Student: The surface this nanobody covers spans a helix, strands and nearby loops of a nuclear transport factor 2 family protein from Nocardia.

The target sequence, possibly a single domain, is MNSPDDPTTVVLRYIDAFNNADPNAMAALCADPMQILDGMSPHVWHGPTASEDWWRDVQKEGERTGASGYHIAAGRPRHAEVSDNHAYVVVPATMTVDLQGKRVTQTGSIFTVALGKFETQWQLTAWAWTKGA

The starting nanobody is QVQLVESGGGLVQAGGSLRLSCAASGLSDNTVIYGWFRQAPGKEREFVAAIILVWFTEYADSVKGRFTISRDNSKNTQYLQMNSLKPEDTAVYYCAAGTTYEEDLLKAINYWGQGTQVTVSS

This is the structural model for those sequences.
């Protein structure tokens, strides 16, 4: 009837875990190792703890600037392709953040994700965040 | 003491390009806005472009697609790449920085540069 673990569903669960401030749930959806490309310095995280390392750096940036309450609203997947044990998913996104008591919104961002199938489970092997305007 | 020093202004023909630079010193670690504003003779200072935090970039509608703001954090320098310049882009361009966010970005600016003249001839 349905597939609770298809690649697009896994990507949306990663976003939901992020929105719930649950780095352990995020990490559980990632392969070992995995890679992240993001606009925050140092721009690349890789290895078995890349998702946790990225999360920690987001929190450090928030402490520096007074930013908190990060939220990603996922749009309809723009592209989803599955080929054997590999997948490629592209999701448009809107990010909001609380900055010093005010809500800042950026539209037009793109979340691009590569996944691999390991045993019966799809896991994130890489993602990139393309900053919107 | 915070200093913002613009450079790269000048005279350019319509359709041409310029790159402005702004070297900053003394900015605090809690700087959250890096921006460019401009002011034409007889007009109010207007927003051009800003980086808010490390994730957000905003542009005025009149420059979107033609101008790009960027920043080199290691040099405390921000840039404005201006392409496809038009005579209406003629103005003094000001580098700006702020430590407090306001939806009206002009009100959020704590520090201003001295300005650099950009003149676009037809």
């Amino acid at each position: 009837m349905n597939s609770p673990d298809d690649p697009t569903t896994v990507v949306l669960r990663y976003i939901d875990a992020f929105n719930n401030a649950d780095p352990n749930a995020m990490a559980a959806l990632c392969a070992d190792p995995m890679q992240i490309l993001d606009g925050m310095s140092p721009h690349v995280w890789h290895g078995p703890t890349a998702s946790e390392d990225w999360w920690r750096d987001v929190q450090k940036e928030g402490e520096r600037t007074g930013a908190s309450g990060y939220h990603i609203a996922a749009g309809r997947p723009r592209h989803a392709e599955v080929s054997d044990n590999h997948a490629y998913v592209v999701v448009p996104a809107t990010m909001t953040v609380d900055l010093q008591g005010k809500r800042v919104t950026q539209t037009g961002s793109i979340f691009t994700v590569a996944l691999g199938k390991f045993e019966t489970q799809w896991q994130l092997t890489a993602w990139a965040w393309t900053k919107g305007a | 003491q915070v200093q913002l020093v613009e450079s790269g202004g000048g005279l350019v023909q319509a359709g041409g390009s310029l790159r402005l630079s702004c070297a900053a010193s003394g900015l605090s670690d809690n700087t959250v806005i890096y921006g460019w504003f401009r002011q034409a003779p007889g007009k109010e200072r207007e927003f051009v472009a800003a980086i808010i935090l490390v994730w957000f970039t905003e542009y005025a509608d009149s420059v979107k697609g033609r101008f790009t703001i960027s920043r080199d954090n290691s040099k405390n320098t921000q840039y404005l790449q201006m392409n496809s310049l038009k005579p209406e882009d003629t103005a003094v361009y000001y580098c700006a920085a702020g430590t407090t966010y306001e939806e009206d970005l002009l009100k959020a600016i704590n520090y201003w540069g001295q300005g650099t003249q950009v003149t676009v001839s037809s």

Numbering runs sequentially along each chain, without an antibody scheme. What sits where?

Tutor: The binder's CDR1 lies by target R64 and T65 on the helix. CDR2 reaches from there to strand residues including M95, V97 and V104, while CDR3 meets L99, Q100 and K102. All structures and binding effects here are computed rather than measured.

Student: What happens with L to I at position 53 and V to S at position 54, both in the binder's CDR2?

Tutor: Predicted affinity increases. I53 keeps leucine's packing against target T65 and L99 but gives up A67. S54, like valine, lies against target M40 and E61 with a backbone hydrogen bond to K131, and it adds a hydrogen bond to E61. A hydroxyl plausibly suits that acidic neighbour, though neither substitution can be credited separately. Both enter the working design.

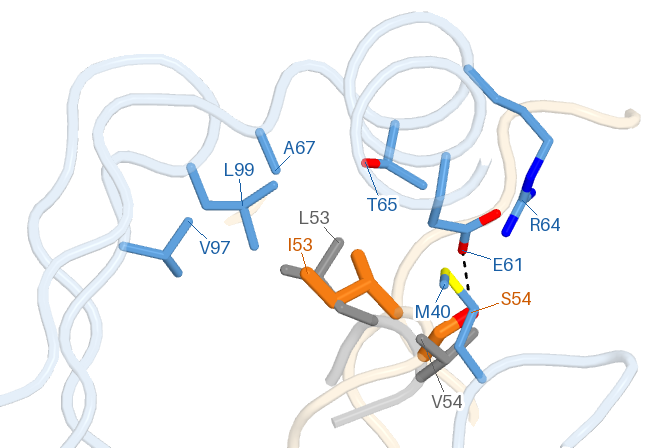
L to I at 53 and V to S at 54 near target M40, E61, T65 and L99, with old side chains gray, new ones orange and target residues blue. Throughout, dashed lines are the polar contacts of just the one model drawn; the text counts only contacts that most of the models share.

Student: And N to S at position 30, in CDR1?

Tutor: Computed binding is about the same. Either small polar side chain only grazes target R64, so little seems to be at stake. N30 stays.

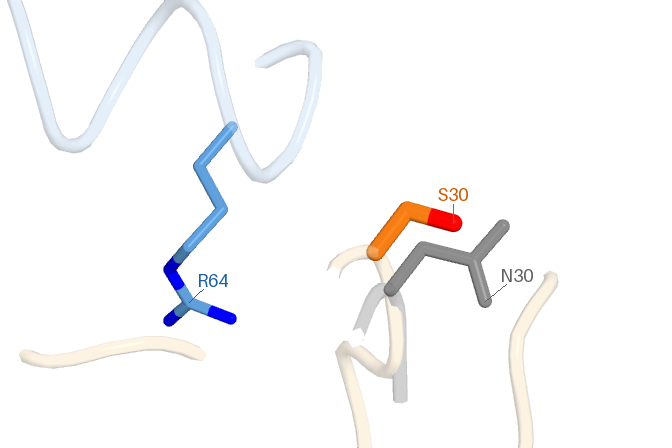
N to S at binder position 30, beside target R64.

Student: What about S to G at position 54?

Tutor: The modelled interaction gets much weaker, and the complex has no reliable predicted arrangement. Glycine removes the side chain that lay against target M40 and E61, and it may also make the loop too flexible. Serine is kept.

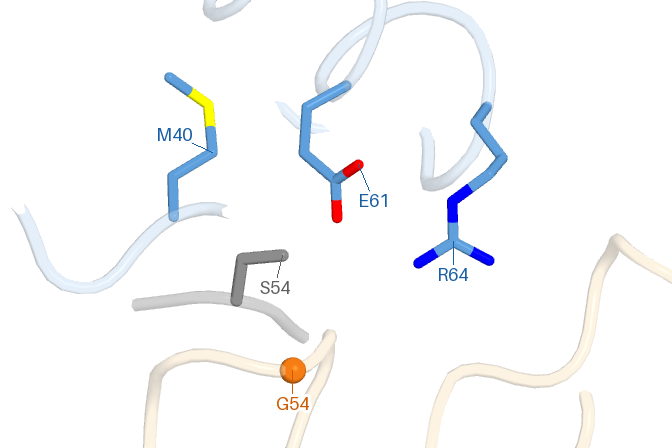
S to G at binder position 54, with target M40, E61 and R64.

Student: Suppose we combine V to Y at position 32 with T to N at position 57.

Tutor: Predicted affinity decreases sharply. Binder V32 rested against target T65 and T57 only brushed K131, but this variant cannot be placed with confidence. The bulky tyrosine might crowd the helix, although the asparagine could also be responsible. Neither is carried forward.

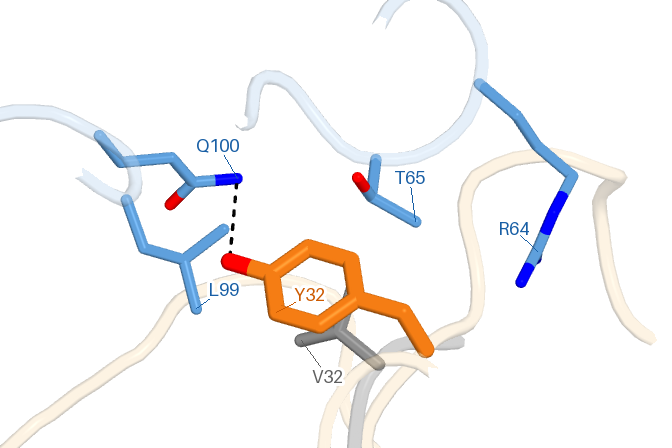
V to Y at binder position 32, with target R64, T65, L99 and Q100.

Student: How does T to L at position 57 fare, in CDR2?

Tutor: Computed binding goes down. Leucine packs against target K131, which threonine hardly reached, but binder S54 loses its packing on E61. The larger hydrophobic side chain may nudge the loop out of place, so T57 remains.

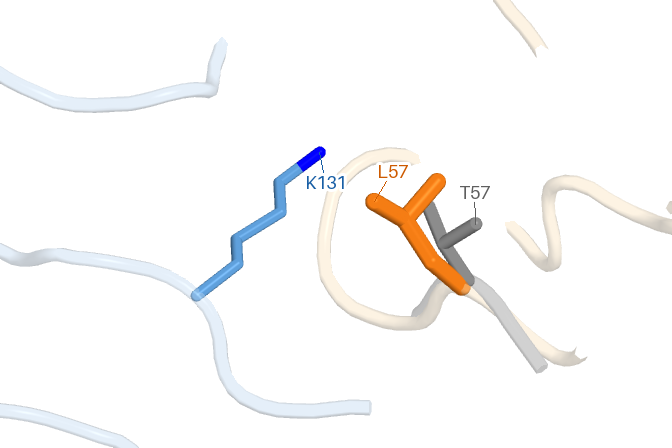
T to L at binder position 57, beside target K131.

Student: What does S to R at position 54 do?

Tutor: It makes the modelled interaction far weaker, with no trustworthy binding geometry. Arginine might look like a partner for target E61, but it is probably too long for the space serine occupies against M40 and E61. Together with the glycine variant, this suggests a need for a small side chain. S54 stays.

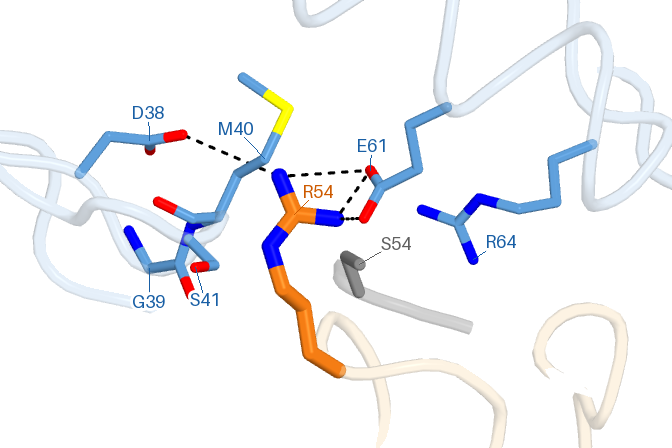
S to R at binder position 54, with target D38, M40, E61 and R64.

Student: And I to Y at position 52, also in CDR2?

Tutor: There is a large drop in predicted affinity. Isoleucine makes only glancing contact with target L99, and tyrosine yields no dependable model of the complex. That light contact doesn't explain the loss; perhaps the ring disturbs the loop's own packing. The working design keeps I52.

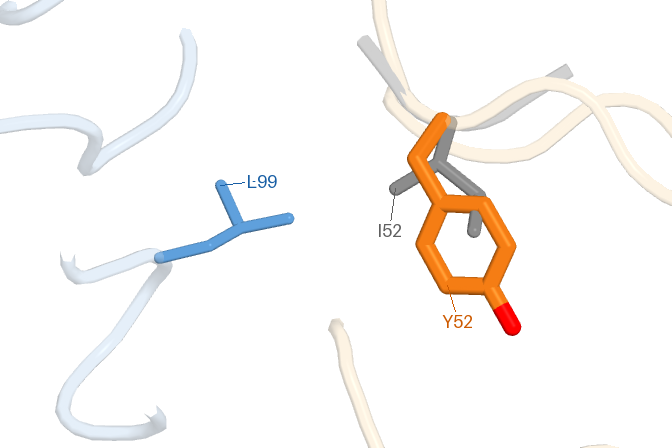
I to Y at binder position 52, near target L99.

Student: What follows from E to K at position 58, further along CDR2?

Tutor: Computed binding goes up. Glutamate had no consistent partner, whereas lysine hydrogen-bonds to the backbone of target T105. Its amine can donate to a backbone carbonyl, which a carboxylate cannot.

The neighbours adjust too. Binder W55 gains packing on target A67 and V97, and T57 gains a backbone hydrogen bond to Q106, while the backbone bonds from S54 to K131 and W55 to Q106 disappear. The benefit may come from both the new bond and this resettling. K58 joins the working design.

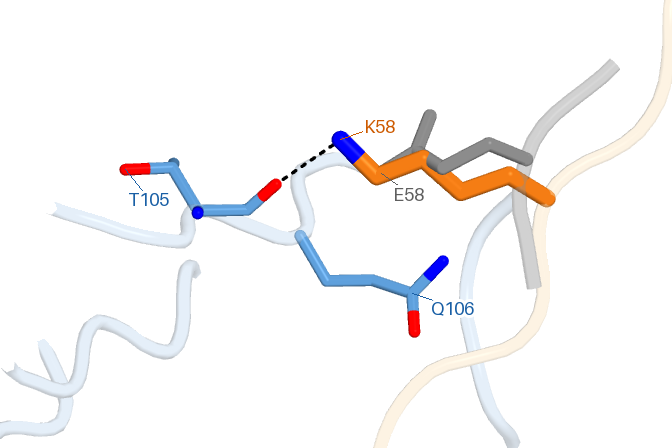
E to K at binder position 58, with target T105 and Q106.

Student: In CDR3, what about T to V at position 99?

Tutor: Predicted affinity is essentially unchanged. Both residues bond to target Q100 through the backbone, so the hydroxyl appears dispensable. Elsewhere, binder S54 regains its backbone bond to K131 and W55 loses packing on A67 and V97. T99 is retained.

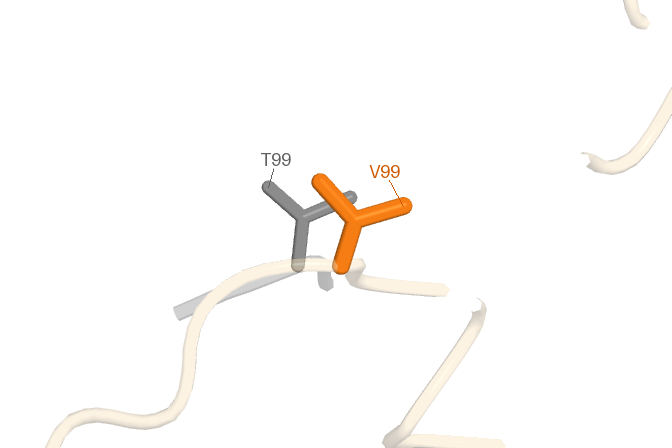
T to V at binder position 99, with no target residue near enough to draw.

Student: How about F to Y at position 56, in CDR2?

Tutor: Computed binding goes down steeply. Phenylalanine lies across target M95, V97, V104, T105 and Q106, but tyrosine holds only V104 and Q106. Binder S54 and W55 lose contacts with E61, and the backbone bond to Q106 passes from T57 to W55. The added hydroxyl probably fits poorly against the hydrophobic M95 and V97, displacing the ring. F56 stays.

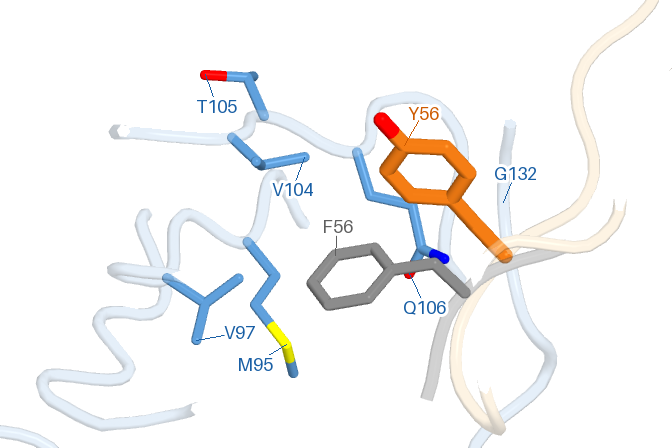
F to Y at binder position 56, with target M95, V97, V104, T105 and Q106.

Student: And T to S at position 57?

Tutor: The modelled interaction holds about steady. In the current working design, threonine makes a backbone hydrogen bond to target Q106 and also hydrogen-bonds to K131. Serine preserves both, suggesting that the methyl group adds little. T57 is kept.

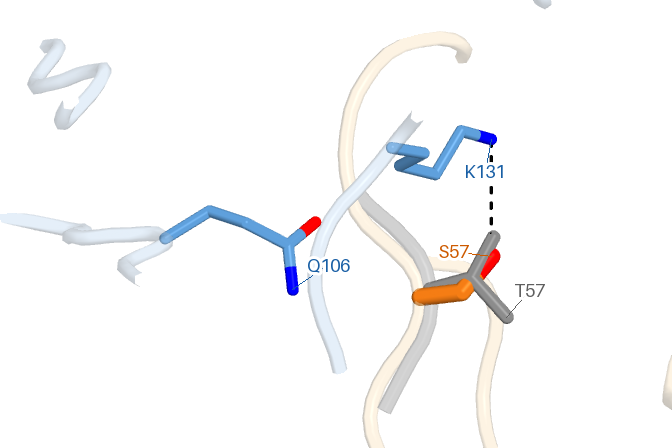
T to S at binder position 57, with target Q106 and K131.

Student: What happens with F to T at position 56?

Tutor: Predicted affinity decreases greatly. The ring's packing across the target strands gives way to a hydrogen bond with the backbone of G132. Binder W55 gains a backbone bond to Q106, but I53 comes off L99, and T31 and S54 lose backbone bonds to R64 and E61. Threonine seems too small and polar to cover this patch, so phenylalanine remains.

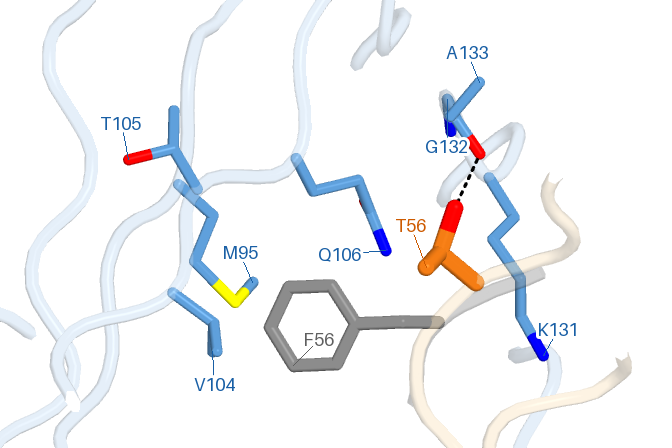
F to T at binder position 56, with target M95, V104, Q106 and G132.

Student: Does T to V at position 100, in CDR3, change anything?

Tutor: Computed binding hardly moves. These similarly shaped residues both just skim target Q100. Binder S54 recovers its backbone bond to K131 while W55 lets go of A67 and V97, with no evident net effect. T100 stays.

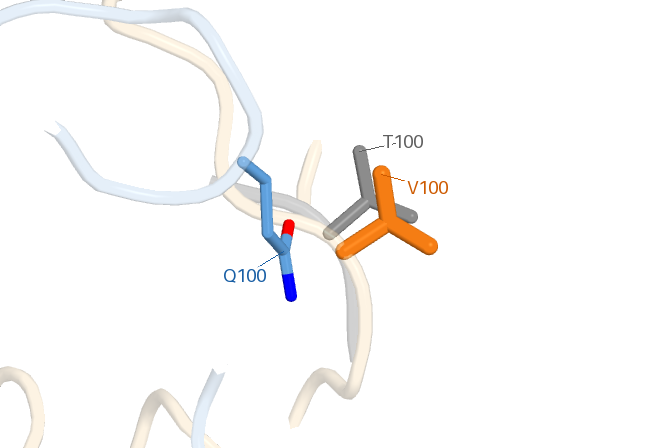
T to V at binder position 100, beside target Q100.

Student: What about F to Y at position 56 together with K to H at position 58?

Tutor: The modelled interaction becomes much weaker. Tyrosine now packs on target V104, T105 and Q106 and hydrogen-bonds to the T105 backbone, but again misses M95 and V97. The shorter histidine loses lysine's bond to T105 and finds no stable partner. Binder W55 gains a backbone bond to K131 but leaves V58, and S54 loses contacts with E61.

Tyrosine alone already causes a large predicted loss, so histidine's share is unclear. Neither substitution is adopted.

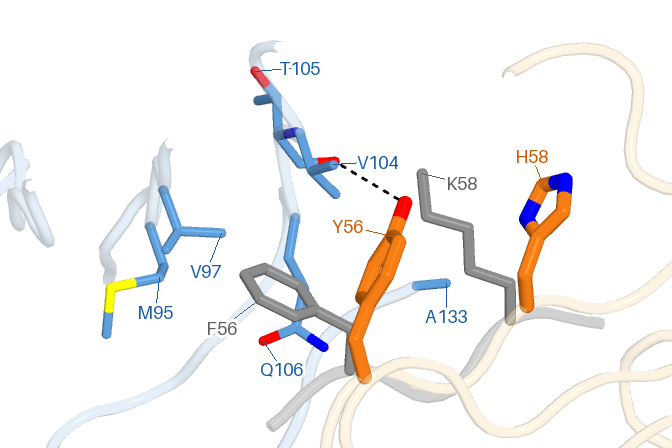
F to Y at binder position 56 and K to H at 58, with target M95, V97, V104 and T105.

Student: And V to P at position 32, in CDR1?

Tutor: Predicted affinity increases. Valine's packing on target T65 is replaced by faint contact with L99 and Q100. Binder N30 now packs against R64 and I52 against V104, while T31 loses its backbone bond to R64, and S54 its packing and backbone bond with E61.

Proline's own contacts don't account for the gain. Its ring restricts the backbone and may hold CDR1 in a shape that seats the neighbours better. P32 enters the working design.

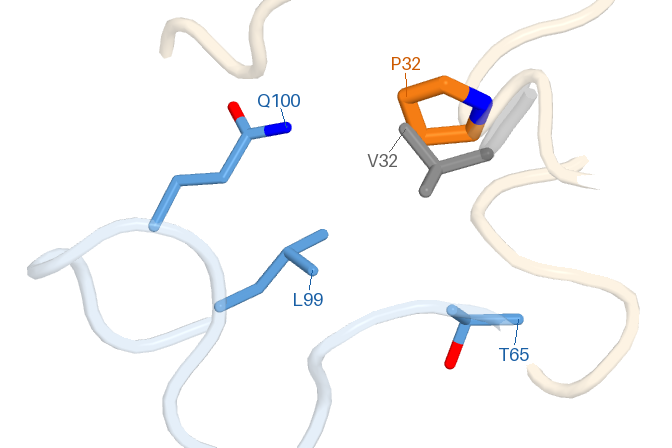
V to P at binder position 32, with target T65, L99 and Q100.

Student: With that proline present, what does T to V at position 99 do?

Tutor: Computed binding again stays about level. The backbone bond to target Q100 persists with either side chain, and T99 remains.

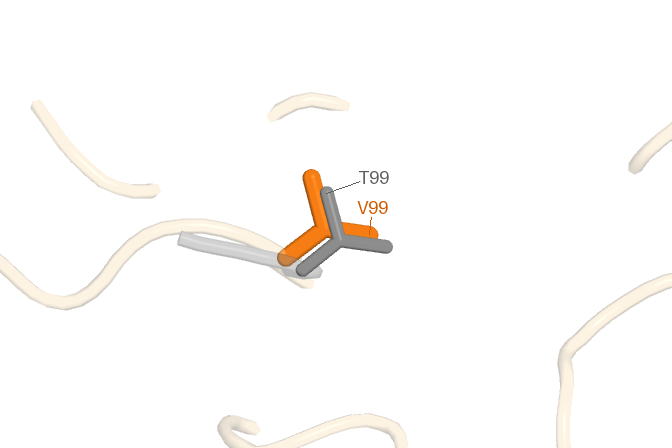
T to V at binder position 99, with no target residue close enough to show.

Student: Which design comes out best overall?

Tutor: The one carrying P32, I53, S54 and K58. Its predicted affinity is far higher than the starting nanobody's, though the modelled interface is only moderately certain.

Its sequence is QVQLVESGGGLVQAGGSLRLSCAASGLSDNTPIYGWFRQAPGKEREFVAAIIISWFTKYADSVKGRFTISRDNSKNTQYLQMNSLKPEDTAVYYCAAGTTYEEDLLKAINYWGQGTQVTVSS

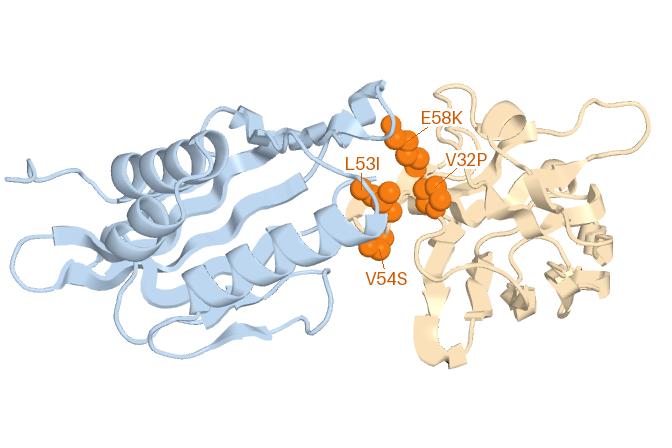
The final complex, with the target pale blue, the binder pale orange and side chains that differ from the start as orange spheres.

Student: So what does this target want from a binder?

Tutor: The predictions favor an interface centred on an aromatic pair in CDR2. Binder F56 covers the strand patch around target M95, V97 and V104, while W55, never varied here, packs on M40, V58, E61, Y70 and V97. Around them, the models favor aliphatic side chains at binder positions 52 and 53, a small serine at 54 facing target E61, threonine or serine at 57, and lysine at 58 reaching the T105 backbone. Proline is preferred at 32, possibly for loop shape.

In CDR3, binder Y101 packs on target L99, K102 and V104, and E102 forms a salt bridge with K102, though neither is tested by substitution. Binder positions 30, 99 and 100 tolerate the conservative changes tried.

The predictions argue against tyrosine or threonine at 56, glycine or arginine at 54, tyrosine at 52 and leucine at 57. At 56 especially, they suggest that a new hydrogen bond is a poor trade for a well-seated hydrophobic ring.